# A minibinder interface on a lipoyl-binding domain

A small nonpolar patch set among charged side chains and exposed backbone poses a chemical problem: a binder must cover the patch while replacing the water that its polar neighbors lose. The target here, a lipoyl-binding domain-containing protein from unclassified Chloroflexota, presents such a site to a 75-residue minibinder. All structures and changes in binding are computational predictions, and none has been checked by experiment.

Target sequence: MTNYLEFTLDKFTFKIAADRYYSEEGVWVKLEGNLVQIGISDYLQQRSGDVAFAEVNPTGTVVETGEEIAVIETIKVNISLSSPVTGKVVEINSAMETSPEIINQDPYGAGWMVVIEVTEGDANLKHLLDPQAYYTKIKAEAEQEVKNE

Starting binder: NRHVQAALTIIKNEARELDPDDDDVQRAAAYYMREVRRVGREAGSEEELIREAIRLVEEFRRELEEIRREIRRRQ

The two are predicted to dock like this:
Amino acid sequence: MTNYLEFTLDKFTFKIAADRYYSEEGVWVKLEGNLVQIGISDYLQQRSGDVAFAEVNPTGTVVETGEEIAVIETIKVNISLSSPVTGKVVEINSAMETSPEIINQDPYGAGWMVVIEVTEGDANLKHLLDPQAYYTKIKAEAEQEVKNE
Amino acid sequence: NRHVQAALTIIKNEARELDPDDDDVQRAAAYYMREVRRVGREAGSEEELIREAIRLVEEFRRELEEIRREIRRRQ
């Protein structure tokens, strides 16, 4: 059972899954043992728009934190997603090729993108935001965006 | 493939020209861009690819025009 933080601004509701960590850019990281599941937050998918294309790095790819792990395309934006951790891609979600709109429909569940095997240094997560910190960040960003409109 | 890229560019540009923030515009454009890419992967010949890409762009344009009329009606 996944708990969520959420806020509503205007007519939009944004959910933050409370069982994972977040990069500043909105990439979520769910740790289970030495495996890290990766996807994008509800906030990021709503701001990005309907996904026309997604591509993830193939199994076997070794990445460092900050290196590109995936690309998402909408009519509004092309996003290069930076890996939030250092490790090796060990599983990819085939839905990224066949039905990438699952990212919009279920960003915290079926919309996961890759699984990375992390090694020594569970500290790979120390630079990430916990759910409350991410909530505070995106709420402030959303409020600022409304003022600038 | 140049034909796939040309179709994707047309769809993206025409959607952006109308309203890239409109939900119906985004949904239609994303759907047809995905269909163009699928045709690019699955077509058995260049001739089939070109025919299918043209058909998809034409279908997209018809849907986009219906969305344009709906947007004007809301005004």

The binder approaches with two helices and the loop between them. Each variant is built from and compared with the reference, the best design up to that point. Target residues are identified as such, and all others belong to the binder.

## The two helices and their connecting loop

The first variant, Ala30→Lys, replaces a helix 2 residue that rests against target Asp50 and Ala52. Predicted binding is greatly reduced. Lys30 lies against target Val51 and Ala52, while Arg27 and Arg34 lose their hydrogen bonds to target Asp50 and Val51, respectively. The long side chain probably crowds a close approach.

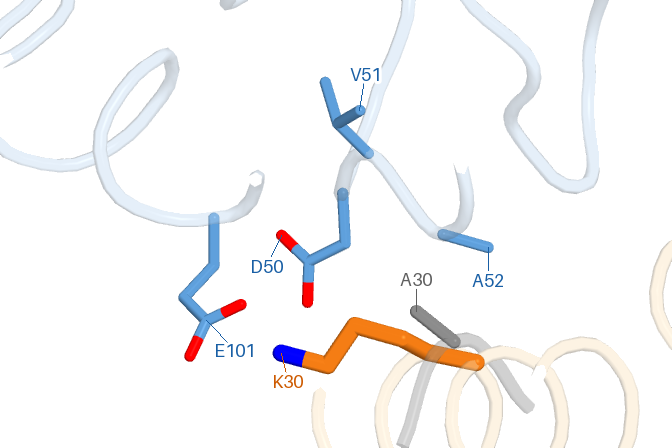
Ala30→Lys near target Asp50, Val51 and Ala52, with the old side chain in gray, the new one in orange and target residues in blue. In every panel, a dashed line is a polar contact in that particular model; the discussion ignores those that don't recur across predictions.

On helix 1, Lys12→Leu removes a side chain that forms a salt bridge with target Glu73 and touches target Ile75. This reduces predicted binding. The binder shifts, and Leu12 meets target Ala52, Phe53 and Ile75, but the Asp21 salt bridge and a Gln26 hydrogen bond also disappear. Here the added nonpolar contact apparently fails to repay the polar losses.

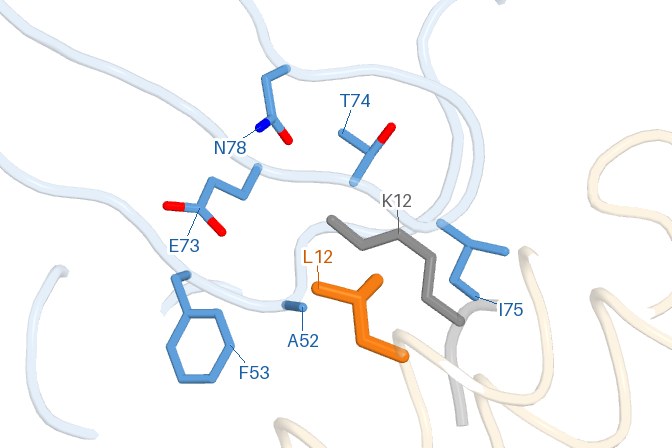
Lys12→Leu with target Ala52, Phe53, Glu73 and Ile75.

Asp21→Glu lengthens the loop residue that pairs with target Lys76. Predicted binding is improved, and this variant becomes the reference. Glu21 keeps the salt bridge and also lies along the lysine, a contact that its extra methylene probably allows.

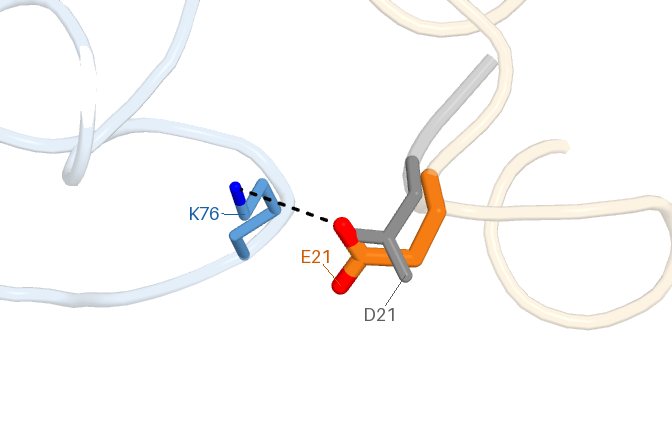
Asp21→Glu beside target Lys76.

## Helix 2 and the polar rim

Gln26→Thr alters a helix 2 residue that hydrogen-bonds to the backbone of target Asp50 and touches target Ile75 and Lys76. The result is a large reduction in predicted binding. Thr26 keeps only the contact with target Ile75, suggesting that it is too short to span these partners.

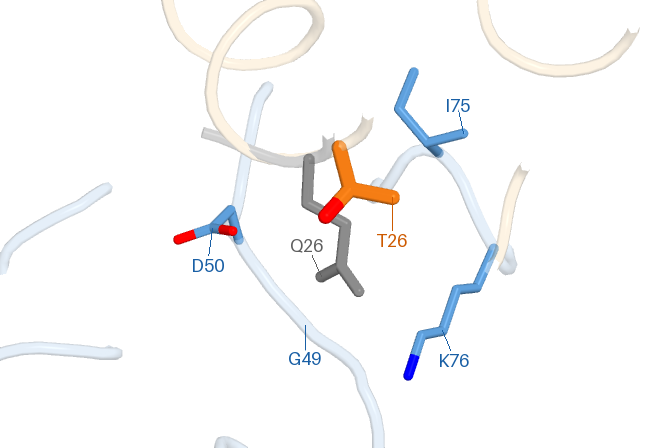
Gln26→Thr among target Asp50, Ile75 and Lys76.

The next variant combines Glu21→Asp, at the contact with target Lys76, and Arg41→His. Arg41 meets target Glu97 through a salt bridge, a backbone hydrogen bond and packing. Predicted binding is sharply reduced. Asp21 retains its salt bridge without the packing, and His41 finds no stable partner. Both losses may contribute.

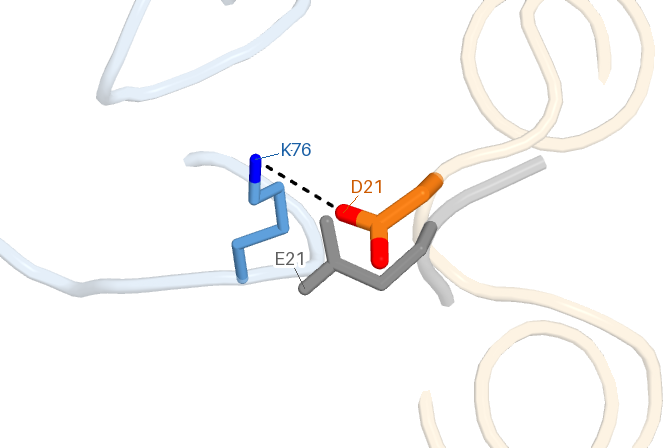
Glu21→Asp beside target Lys76.

Arg34→Ala truncates a side chain that bonds to the backbone of target Val51, lies against target Ala52 and Pro100, and pairs with target Glu101. Predicted binding is again greatly reduced. Ala34 only grazes target Ala52, so the likely cause is the loss of this whole network.

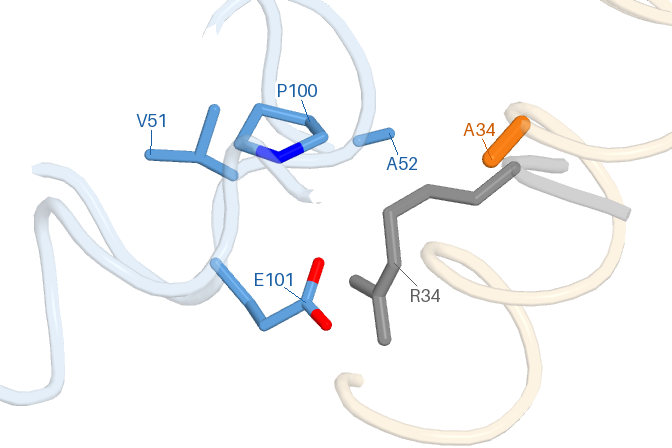
Arg34→Ala with target Val51, Ala52, Pro100 and Glu101.

Arg34→His places a ring among the same partners. Predicted binding is reduced, though less severely. His34 touches target Ala52 and Pro100 and bonds to the backbone of target Glu97. These contacts seem to compensate only partly for the missing salt bridge and the bond to target Val51.

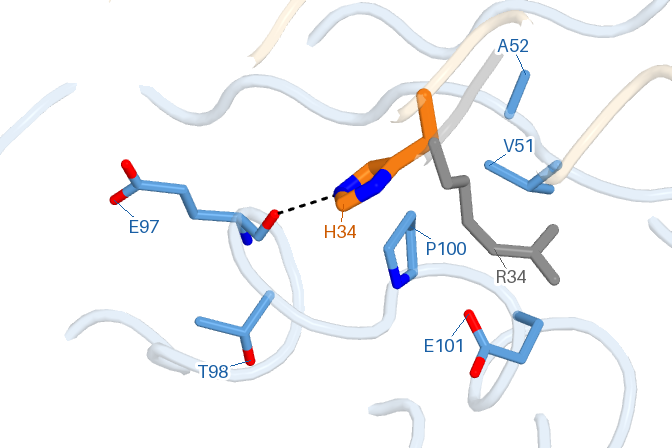
Arg34→His with target Ala52, Glu97, Pro100 and Glu101.

Gln26→Glu, at the hydrogen bond to target Asp50, is paired with Arg37→Lys, where the arginine lies on target Phe53 and forms a salt bridge with target Glu73. Together they greatly reduce predicted binding. Glu26 keeps the backbone bond but brings negative charge close to target Asp50, while Lys37 keeps the ring contact and loses the salt bridge. Either change could be costly.

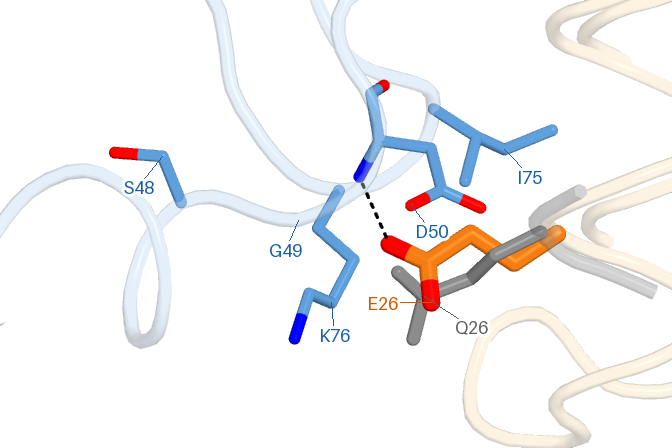
Gln26→Glu near target Gly49, Asp50 and Ile75.

Arg41→Lys preserves the positive charge that faces target Glu97. Predicted binding is reduced. The salt bridge survives without the packing or the backbone hydrogen bond, which suggests that arginine's broad guanidinium group supplies more than charge.

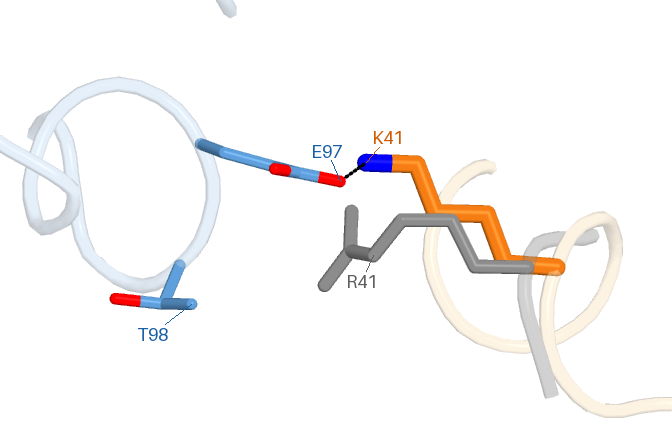
Arg41→Lys beside target Glu97 and Thr98.

Ala29→Val enlarges a helix 2 residue that sits against target Ile75. Predicted binding is greatly reduced. No reliable bound arrangement emerges, so crowding by the branched side chain is only a conjecture.

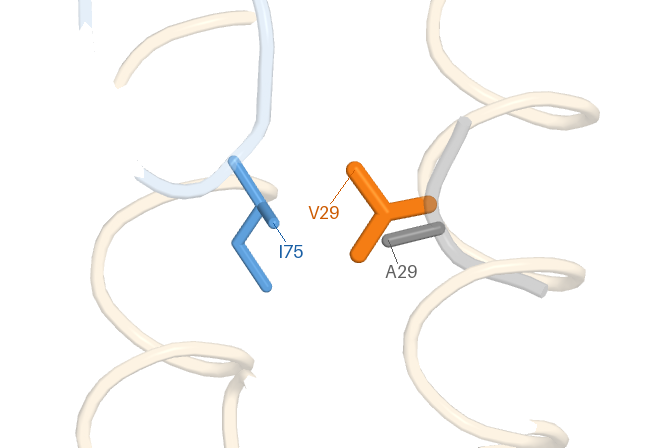
Ala29→Val beside target Ile75.

## The target loop and neighboring strands

Arg16→Tyr replaces the helix 1 residue that hydrogen-bonds to the backbone of target Ile75. A reduction in predicted binding follows. Tyr16 makes only glancing contact there, and the lost hydrogen bond is the likely cost.

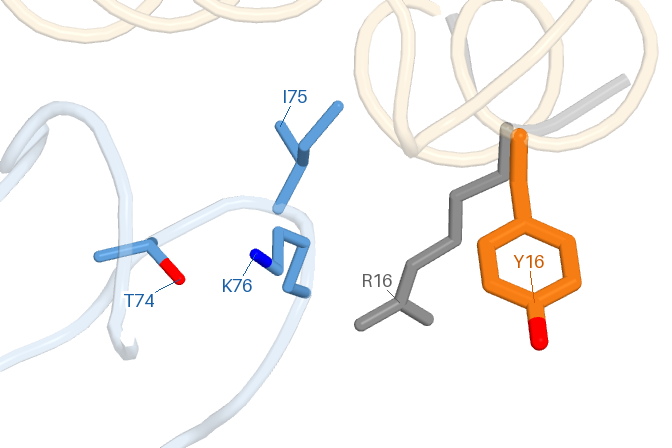
Arg16→Tyr near target Thr74, Ile75 and Lys76.

Pro20→Asn changes a loop residue that just brushes target Ile75 and Lys76, and Arg41→Gln accompanies it at the contact with target Glu97. The pair leaves predicted binding much reduced. Asn20 sits more closely against both loop partners, but Gln41 has no lasting contact. Losing the arginine fits the earlier results, although a more flexible binder loop could also contribute.

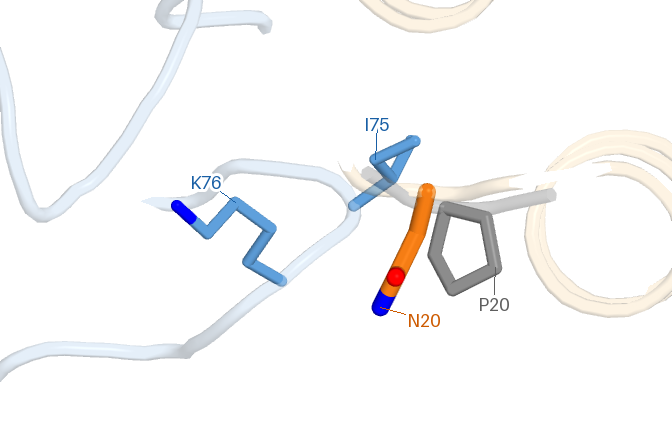
Pro20→Asn beside target Ile75 and Lys76.

Another variant joins Glu21→Asp, opposite target Lys76, with Arg37→Tyr, opposite target Phe53 and Glu73. Predicted binding is improved, and both edits enter the reference. Asp21 keeps only its salt bridge. Tyr37 lies on target Phe53 and hydrogen-bonds to target Glu73, which Met33 now also touches. Because position 21 has reverted, tyrosine is the sole difference from the starting binder. Its ring and hydroxyl probably suit these adjacent aromatic and acidic partners.

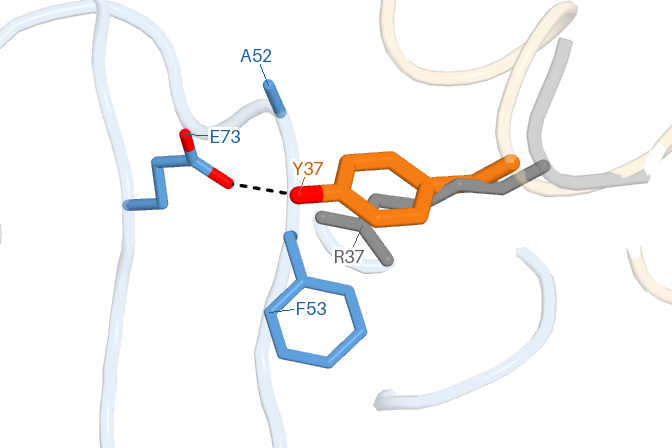
Arg37→Tyr with target Ala52, Phe53 and Glu73.

Gln26→Thr is next combined with Tyr37→Arg. The outgoing glutamine contacts target Asp50 and Ile75, and the tyrosine contacts target Phe53 and Glu73. Predicted binding is greatly reduced. Thr26 hydrogen-bonds to target Asp50 but leaves target Ile75, and Arg37 regains its salt bridge while Asp21 loses its own. Earlier comparisons disfavor both incoming residues, so the cost may be shared.

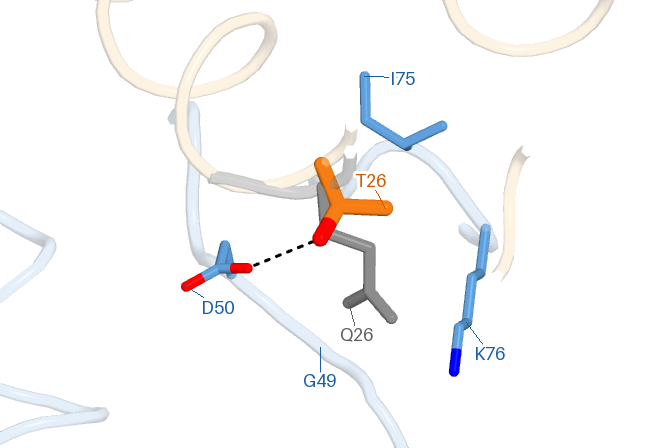
Gln26→Thr near target Asp50, Ile75 and Lys76.

## The nonpolar patch and its edges

Met33→Phe alters a helix 2 residue lying against target Ala52 and Glu73. This strongly reduces predicted binding. The model yields no dependable placement of the binder, so contacts cannot explain the result. A rigid ring may not fit where flexible methionine does.

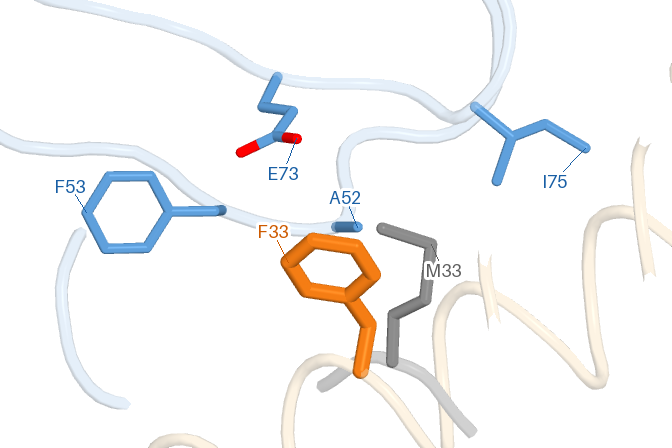
Met33→Phe among target Ala52, Phe53, Glu73 and Ile75.

Arg16→Phe exchanges the hydrogen-bond donor at the backbone of target Ile75 for a nonpolar ring. Predicted binding is reduced. Phe16 settles against target Ile75 and Lys76, but the bond is gone and Gln26 leaves target Asp50. As with tyrosine, an aromatic group seems a poor substitute for arginine's polar contact.

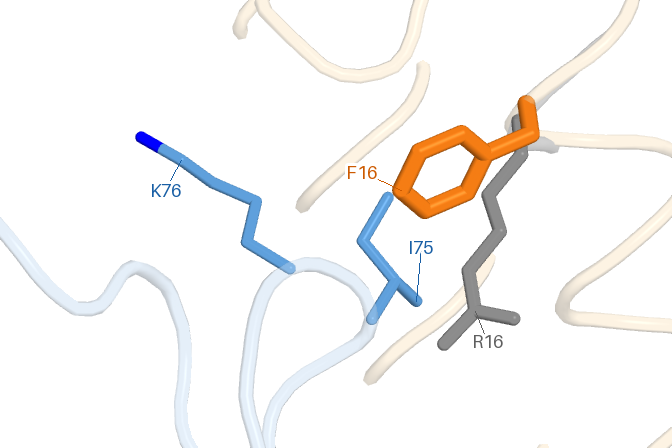
Arg16→Phe beside target Ile75 and Lys76.

Arg34→Val puts a short, branched residue in place of the link between target Val51 and Glu101. The reduction in predicted binding is large. Val34 still touches target Ala52 and Pro100 but makes no polar bonds. Alongside alanine and histidine, this suggests that the position needs both reach and polarity.

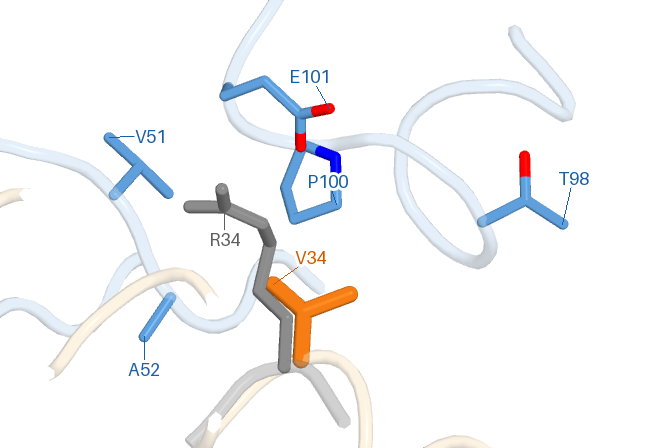
Arg34→Val with target Val51, Ala52, Pro100 and Glu101.

Lys12→Leu is now made in the reference carrying Tyr37, where the lysine pairs with target Glu73. Predicted binding is improved, and the edit is kept. The binder shifts, placing Leu12 on target Ala52, Phe53 and Ile75 and bringing Gln5 and Leu8 onto target Phe53. Arg16 gains a backbone bond to target Thr74, while Asp21 and Gln26 lose their polar contacts. Only Tyr37 distinguishes this background from the one in which leucine was unfavorable, so tyrosine may better support the shifted arrangement.

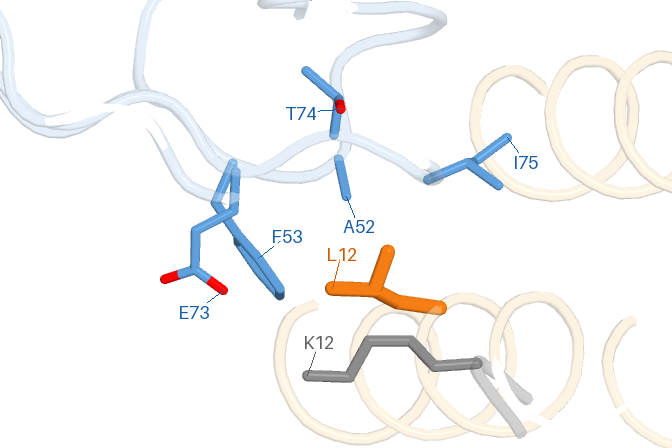
Lys12→Leu with target Ala52, Phe53, Glu73 and Ile75.

## The assembled interface

The best design overall carries Lys12→Leu and Arg37→Tyr. Its interface is modeled with confidence, and its predicted binding is greatly improved over the start.

Final binder: NRHVQAALTIILNEARELDPDDDDVQRAAAYYMREVYRVGREAGSEEELIREAIRLVEEFRRELEEIRREIRRRQ

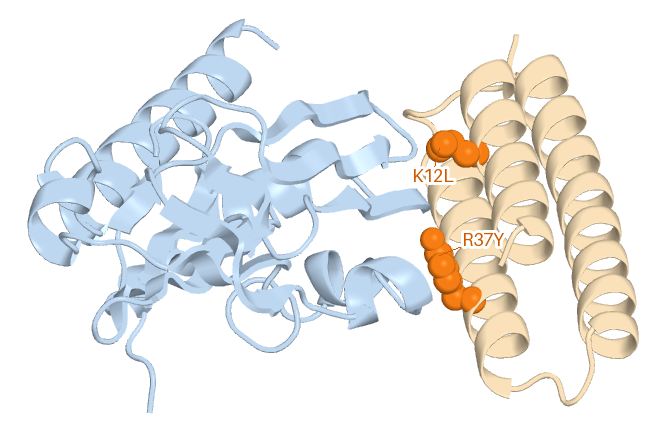
The final complex, with the target in pale blue, the binder in pale orange and side chains that differ from the start as orange spheres.

The predictions favor covering target Ala52, Phe53 and Ile75 with Leu8, Leu12 and flexible Met33, with small alanines at positions 29 and 30. Leu12 is favored only alongside Tyr37, which in the final model bonds to the backbone of target Ala52 and rests on target Thr98 and Pro100.

Around this patch, the models prefer long hydrogen-bond donors. Arg16 engages target Thr74, Ile75 and Asn78, Arg34 lies against target Glu101, and Arg41 bonds to the backbone of target Thr98. Glutamine is preferred to threonine at position 26, and glutamate to aspartate at 21, although both comparisons precede the shift that removes these positions from the main contacts.

The predictions argue against added bulk at positions 29, 30 and 33, aromatic rings at 16, and shorter side chains at 34 and 41. They also favor judging edits in combination, since the same leucine can be a cost or a gain depending on a residue in the other helix.